The binder covers two connected parts of the chaperone NapD from Gammaproteobacteria: the face of a sheet, where hydrophobic side chains lie beside acidic ones, and the C-terminal tail that runs on from it. The binder is a nanobody of 123 residues, numbered sequentially along its chain, as is the target.

Target sequence: MTEILHIASFIVRHREPGASALDDFLTGAPQMQCVARADGRSIVLCEGESETELMQAIDALQALQGVLGVSLVYHHAEPRDELLQEIEP

Starting nanobody: QVQLQESGGGLVQAGGSLRLSCAASGRTFIPYGMGWFRQAPGKEREFVTAITWLRGITNYADSVKGRFTISRDNAKNTAYLQMNSLKPEDTAVYYCAGRRIDGFGPNGPGVYWGQGTQVTVSS

Folding the sequences together gives this model.
Amino acid sequence: MTEILHIASFIVRHREPGASALDDFLTGAPQMQCVARADGRSIVLCEGESETELMQAIDALQALQGVLGVSLVYHHAEPRDELLQEIEP
Amino acid sequence: QVQLQESGGGLVQAGGSLRLSCAASGRTFIPYGMGWFRQAPGKEREFVTAITWLRGITNYADSVKGRFTISRDNAKNTAYLQMNSLKPEDTAVYYCAGRRIDGFGPNGPGVYWGQGTQVTVSS
């Protein structure tokens, strides 16, 4: 049973063909979405069930044609039963 | 800047239903999680429910489980809270909250709160 939710964002640096490759890849990956793009960089949000799943996502993104690199910019792991509870004012 | 606007609050009899909406507006706003908190007079703000943006994974406080349902419409940047079988102890100001990733740049994830909407459940 997976009780820990991993929420992460990546910066995917890419050339022009990399944007199309990324978009095609994301069509088959409902746990990931491109949420912003500018200047040869795309921010990808990812919801994973494990750190292993996040690392596999990074590897898959890095293997795309035209991708120059992938950086993990934000990673938050929390128990599902505590989701968003730690964002008190 | 991002704004969250709650709507749907009001006065309802015990056993009744209300549906709250939380619409996100402003620049490019794509939350990775949205939820509701509530605060009754004289009490601390408490967690009610939350939903993740991509997979729709939910979490509910024990006090509302089975009675409240959170959902979202990603195309409208809106989260919904269906409240059924309302009780007087559900009376509170309900606040929408969201976490988001601001595009590129030095800004990391931010937390945003709505202004709140009053829900009053009478006997």

All structures and effects on binding described here are computational predictions, not measurements.

At the start, the nanobody's CDR1 rests on the sheet, CDR2 gathers around the target's Glu47 and the beginning of the tail, and CDR3 reaches the target's Ile43 and Tyr74. Framework aromatics meet the far end of the tail. Each step mutates the parent, meaning the best design so far, and is compared with it.

What happens when the nanobody's Thr52 goes to Ser and Gly56 to Thr, both in CDR2? The pair ranks lower and is discarded. Thr52 hydrogen-bonds to the target's Glu47 and lies against Leu83, while Gly56 has no lasting contact. The mutant cannot be placed reliably on the target. Losing a methyl group at 52 or stiffening the loop at 56 might be responsible.

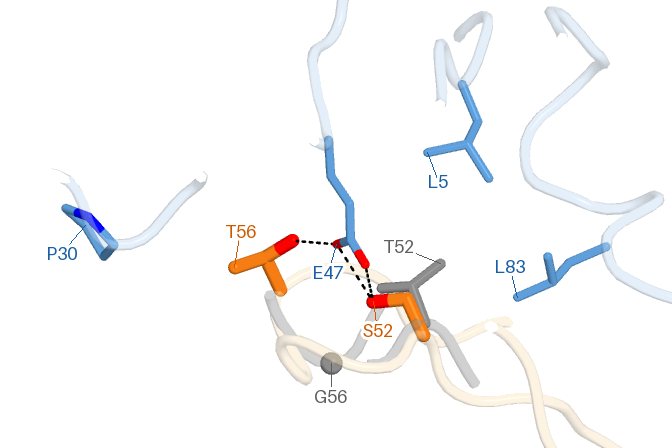
Thr52 to Ser and Gly56 to Thr near the target's Glu47 and Leu83, with old side chains gray, new ones orange and target residues blue. Dashes in these pictures mark polar contacts in a single prediction; only those that persist from model to model count as bonds in the text.

How does the nanobody fare with Thr52 to Lys and Leu54 to Tyr? It is a poorer predicted binder, so the parent stays. Leu54 nestles among the target's Gln31, Met32, Gln33, Leu45 and Glu47, and its backbone bonds to Glu47. A tyrosine ring could crowd that site, but the mutant's position is uncertain, and the two mutations cannot be judged separately.

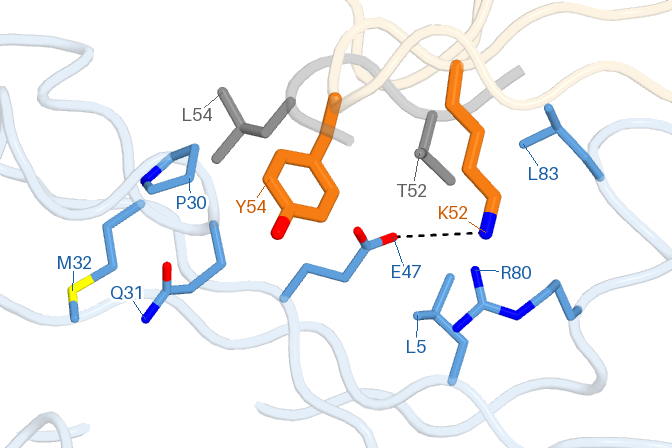
Thr52 to Lys and Leu54 to Tyr, with the target's Gln31, Met32, Glu47 and Leu83.

What does Ile30 to Thr do in CDR1? It is predicted to be neutral and is not adopted. Both side chains touch the target's Val35, so the smaller, more polar branched residue seems to do the same job in this parent.

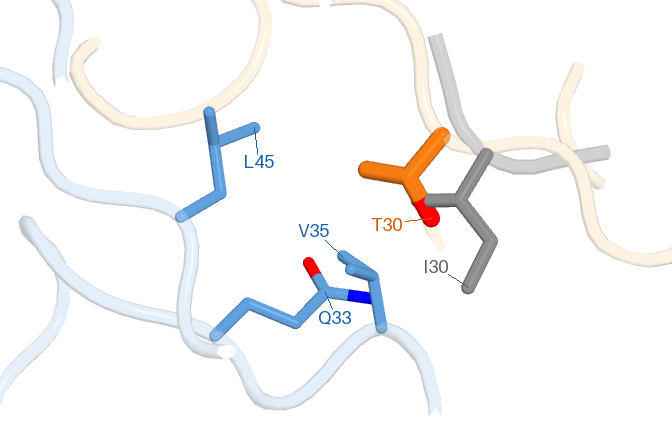
Ile30 to Thr beside the target's Gln33, Val35 and Leu45.

How does Ile101 to Phe, in CDR3, compare? It ranks about level with the parent, which is retained. The isoleucine only grazes the target's Ser9, Ile43 and Tyr74, whereas the ring settles against Ser9, Ile43 and Val73. There is apparently room for a larger hydrophobic group, but closer packing brings no predicted gain.

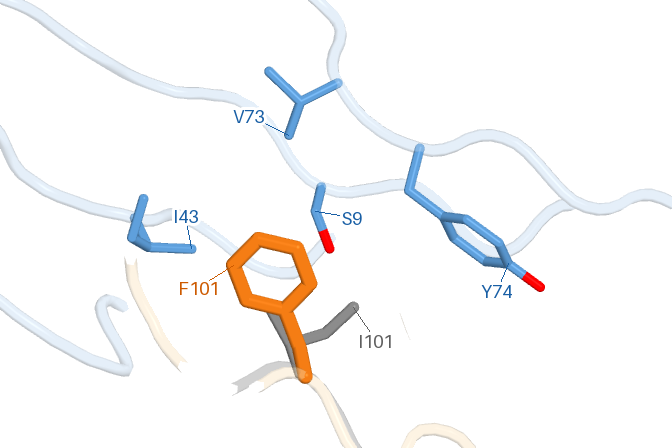
Ile101 to Phe among the target's Ser9, Ile43, Val73 and Tyr74.

What if Thr52 to Lys is paired with Leu54 to His? This combination underperforms in silico and is set aside. The parent's contacts from these positions, with the target's Glu47, Leu83 and Leu45 among others, give way to no dependable arrangement. Both lysine variants also put a ring in place of Leu54, so the cause could lie at either position.

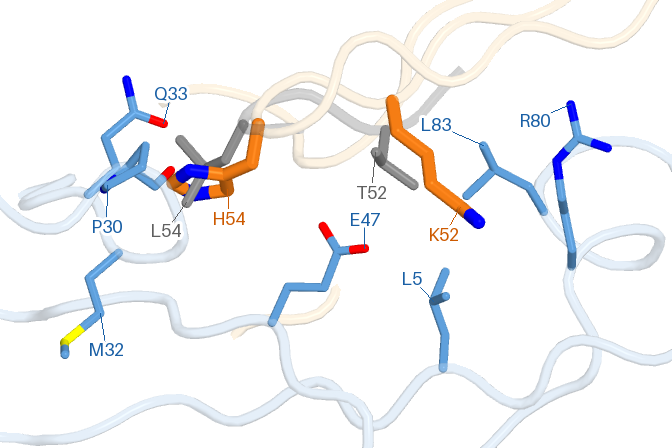
Thr52 to Lys and Leu54 to His, with the target's Met32, Gln33, Glu47 and Leu83.

What comes of Pro31 to Ile together with Thr52 to Arg? The design is far superior by the score and becomes the parent. Pro31 had no regular partner, and Ile31 merely brushes the target's Leu45. Arg52 reaches much further than threonine, forming salt bridges with the target's Glu47 and Glu78, hydrogen-bonding to the backbone of Pro79 and Arg80, and lying against Leu5 and Leu83.

The neighbors adjust too. The nanobody's Tyr32 gains the target's His76, Glu78 and Leu83, while Trp53 and Leu54 give up their backbone bonds to Glu47, and Arg99 its bond to His76. Arginine's flat, charged tip can donate several hydrogen bonds at once, which plausibly suits this cluster of carboxylates and carbonyls. This step alone, however, cannot divide the credit between the two mutations.

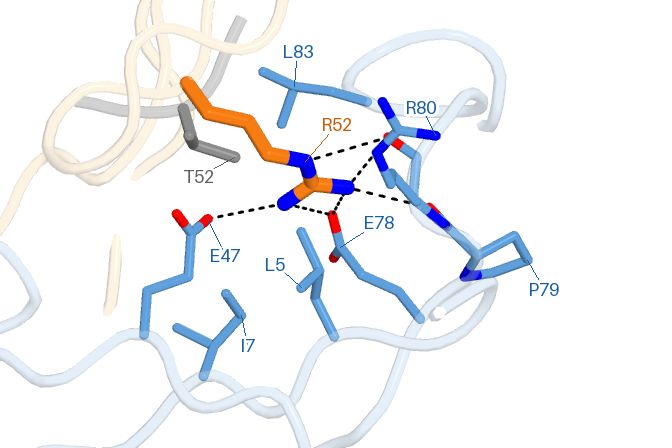
Thr52 to Arg, with the target's Leu5, Glu47, Glu78, Pro79, Arg80 and Leu83.

How do Ile101 to Leu and Val111 to Lys, both in CDR3, work out? Together they are predicted to be deleterious, and neither is kept. Leu101 preserves the contact with the target's Tyr74 and adds Ile7 and Ala8. Val111 sat against the target's Ile87, but Lys111 finds no stable partner, and the nanobody's Arg55 loses its links to the target's Glu47 and Glu53. Putting a charge in place of a hydrophobic contact with the tail is a likely cost, though it is not tested alone.

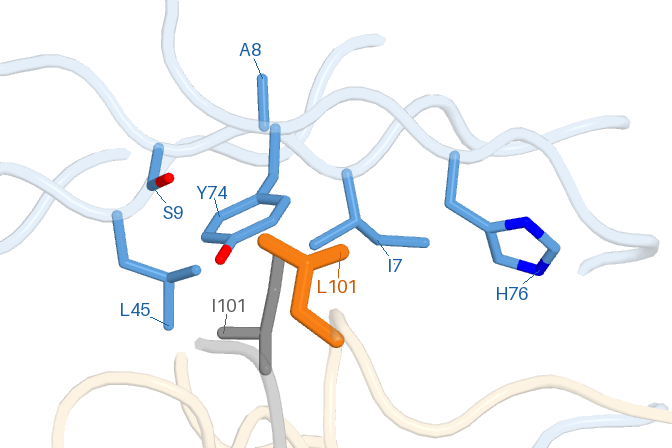
Ile101 to Leu near the target's Ile7, Ala8 and Tyr74.

What does Ile30 to Thr do in the present parent? This time it ranks higher and is carried forward. Ile30 was touching the target's Val35 and Leu45, while Thr30 makes no persistent contact. The nanobody's Leu54 picks up the target's Gln31, but salt bridges from Arg52 to Glu47 and from Arg55 to Glu53 disappear. These contacts do not explain the gain. Still, a mutation that was neutral earlier can evidently matter once other residues have changed.

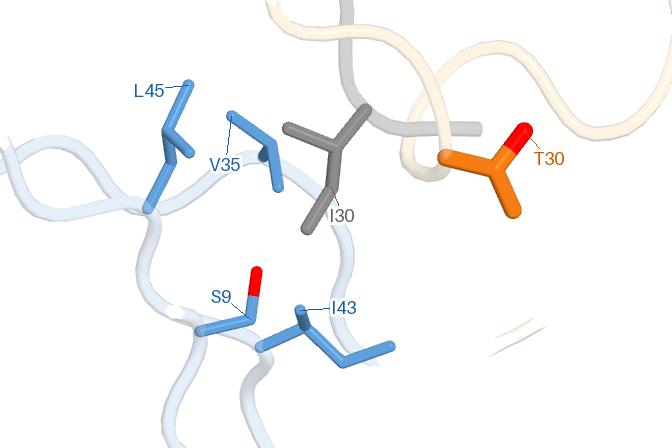
Ile30 to Thr, with the target's Val35, Ile43 and Leu45.

What is the effect of Asp102 to Gly in CDR3? The mutant outperforms the parent in silico and takes its place. The aspartate lay against the target's Tyr74. Glycine only skims Val73 and Tyr74, and the nanobody's Pro109 now rests on that tyrosine. Glycine may let the loop settle more comfortably, and shedding a negative charge may also help against an acidic target.

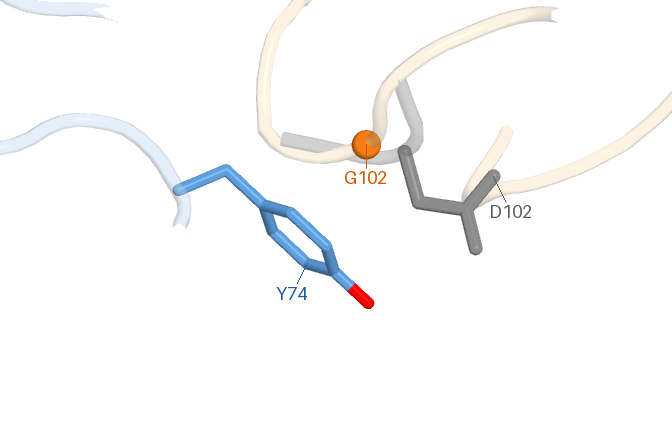
Asp102 to Gly next to the target's Tyr74.

Where do Arg52 to Gln and Pro109 to Tyr leave the design? It ranks far lower, and the parent stands. Arg52 was tied to the target's Glu78 and the tail backbone, and Pro109 lay on Tyr74, but the mutant has no trustworthy placement. Glutamine lacks arginine's charge and reach, while replacing proline could reshape CDR3. Either could account for the drop.

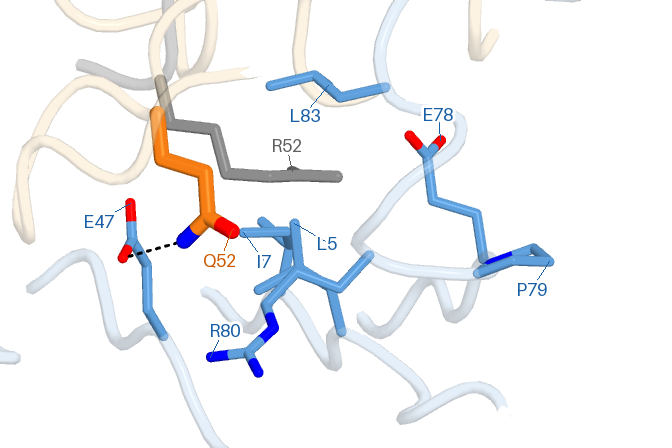
Arg52 to Gln, with the target's Leu5, Glu78, Pro79, Arg80 and Leu83.

How does the nanobody respond to Ile101 to Gly? It becomes a much poorer predicted binder, so isoleucine stays. In this parent Ile101 covers the target's Ile7, Ala8 and Tyr74, and without its side chain the model finds no convincing complex. Since phenylalanine was tolerated earlier, the position probably needs hydrophobic bulk more than one exact shape. A second glycine beside Gly102 may also leave the loop too mobile.

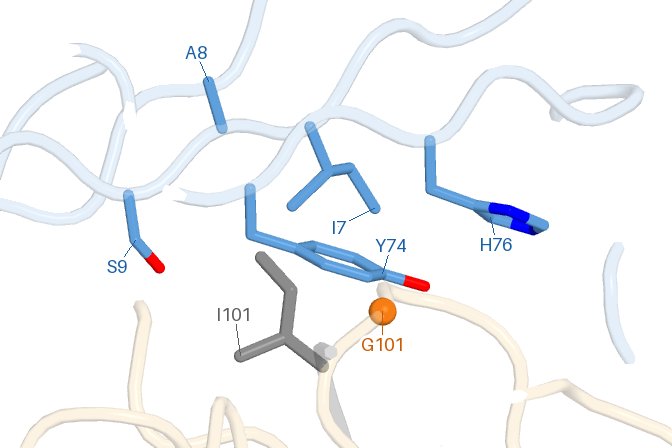
Ile101 to Gly, with the target's Ile7, Ala8 and Tyr74.

What follows from Tyr32 to Leu in CDR1 with Asn59 to Lys in CDR2? The result is far inferior by the score and is dropped. Leu32 still touches the target's Ile7 and Leu45, but loses tyrosine's hydrogen bonds to His76 and Glu78 and its contact with Leu83. Lys59 keeps the bond to the backbone of the target's Asp81, yet loses the one to Leu83 and the contact with Glu82.

The nanobody's Phe29 and Phe47 also lose packing, and new salt bridges from Arg52 and Arg55 to the target's Glu47 and Glu49 do not compensate. Both mutations remove hydrogen bonds, so both may contribute.

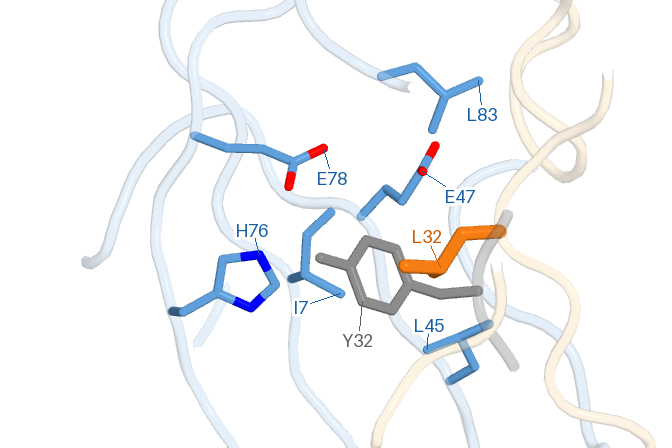
Tyr32 to Leu among the target's Ile7, Leu45, His76, Glu78 and Leu83.

What about Ala97 to Glu, at the base of CDR3? It is predicted to be strongly deleterious and is not retained. Alanine sits against the target's Leu84, and with glutamate the binding arrangement becomes uncertain. A longer, charged side chain probably intrudes on the hydrophobic spot that receives this leucine.

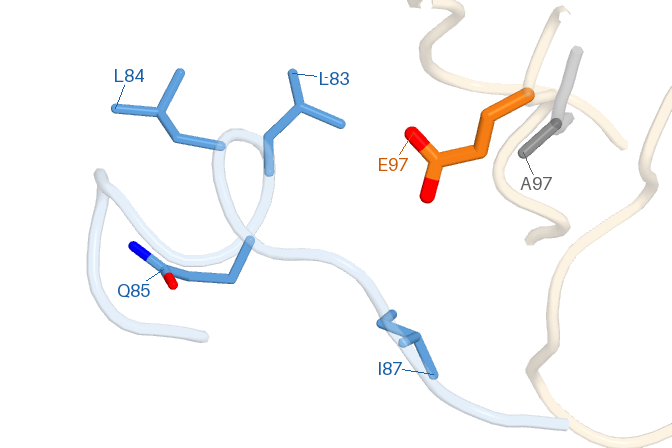
Ala97 to Glu near the target's Leu83, Leu84, Gln85 and Ile87.

How does Phe29 to Leu, in CDR1, turn out? It underperforms in silico, leaving the parent unchanged. The ring spans the target's Val35, Ala36 and Ile43, whereas leucine makes only glancing contact with Val35 and Leu45. The nanobody's Arg52 and Arg55 gain contacts with the target's Glu47, and Asn59 loses Glu82. Leucine appears too small to cover this hydrophobic patch.

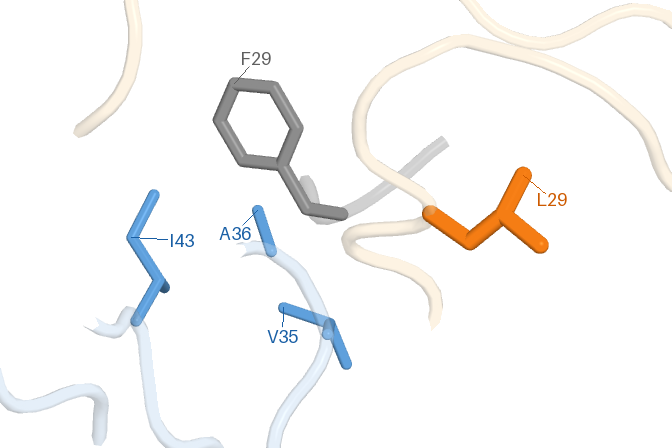
Phe29 to Leu beside the target's Val35, Ala36 and Ile43.

What happens with Arg52 to Thr and Val111 to Tyr? The pair ranks much lower and is discarded. Thr52 regains its original bond to the target's Glu47 and still touches Leu83, but arginine's links to Glu78 and the tail backbone are gone. Tyr111 trades valine's packing on the target's Leu84 and Ile87 for hydrogen bonds to the backbone of Leu84 and Glu86. The nanobody's Phe37 and Ala50 lose contact with the target's Leu84 and Leu83 respectively, suggesting that the tail sits differently.

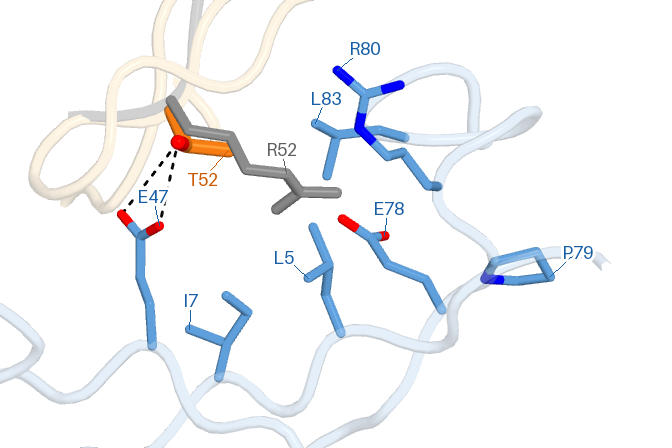
Arg52 to Thr, from the pair with Val111 to Tyr, near the target's Glu47, Glu78, Arg80 and Leu83.

And what does Arg52 to Thr do alone? It too gives a far poorer predicted binder, so arginine stays. Thr52 and the backbone of the nanobody's residues 53 to 55 bond to the target's Glu47, as at the start, while Tyr32 loses His76 and Glu78. Ile31 is still present, so this step isolates the importance of Arg52, which seems both to grip the start of the tail and to support Tyr32. It also shows that the previous drop need not be blamed on Tyr111.

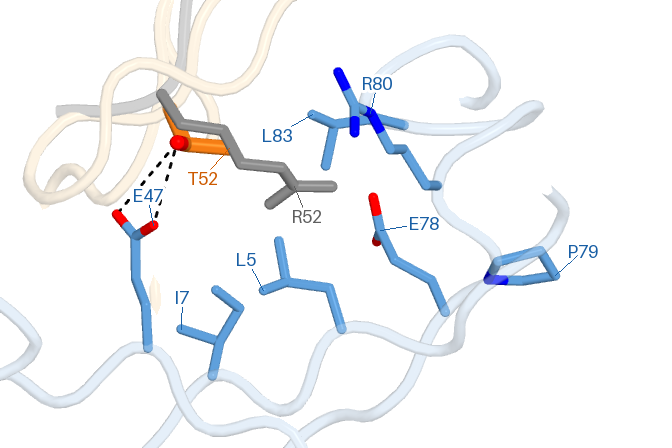
Arg52 to Thr alone, with the target's Leu5, Glu47, Glu78, Pro79, Arg80 and Leu83.

The best design overall carries Ile30 to Thr, Pro31 to Ile, Thr52 to Arg and Asp102 to Gly. It ranks far higher than the starting nanobody, and its interface is modelled with confidence.

Final nanobody: QVQLQESGGGLVQAGGSLRLSCAASGRTFTIYGMGWFRQAPGKEREFVTAIRWLRGITNYADSVKGRFTISRDNAKNTAYLQMNSLKPEDTAVYYCAGRRIGGFGPNGPGVYWGQGTQVTVSS

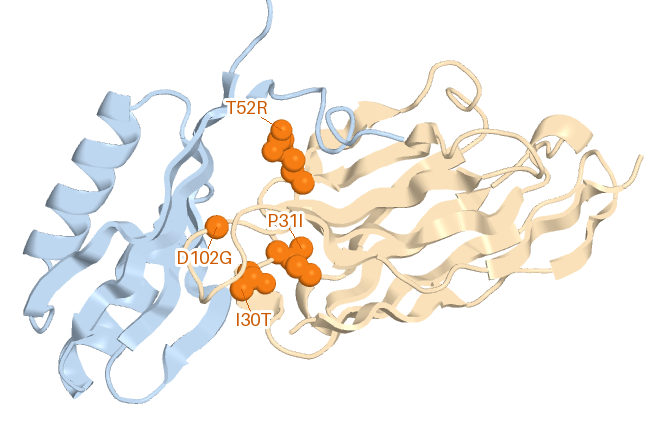
The whole final complex, with the target pale blue, the nanobody pale orange and the side chains that differ from the start as orange spheres.

For this target, the predictions favor a binder that holds both sheet and tail. Where the two meet, they favor arginine at nanobody position 52, reaching the target's Glu78 and the backbone of Pro79 and Arg80. Tyr32 and Asn59 add hydrogen bonds nearby, and Leu54 lies on the target's Leu45, although these three were only mutated in pairs.

On the sheet, the predictions favor an aromatic ring at nanobody position 29, over the target's Val35, Ala36 and Ile43, and a bulky hydrophobic residue at 101, near Ile7 and Tyr74. Glycine at 102 and, in the later parent, threonine at 30 are preferred despite making little or no contact. Along the tail, the target's Leu83, Leu84 and Ile87 are received by the nanobody's Phe37, Phe47, Ala50, Ala97, Val111 and Trp113. The predictions argue against glutamate at 97, probably against lysine at 111, and against shrinking the side chains at 29, 52 or 101, even where new bonds to the target's Glu47 appear in exchange.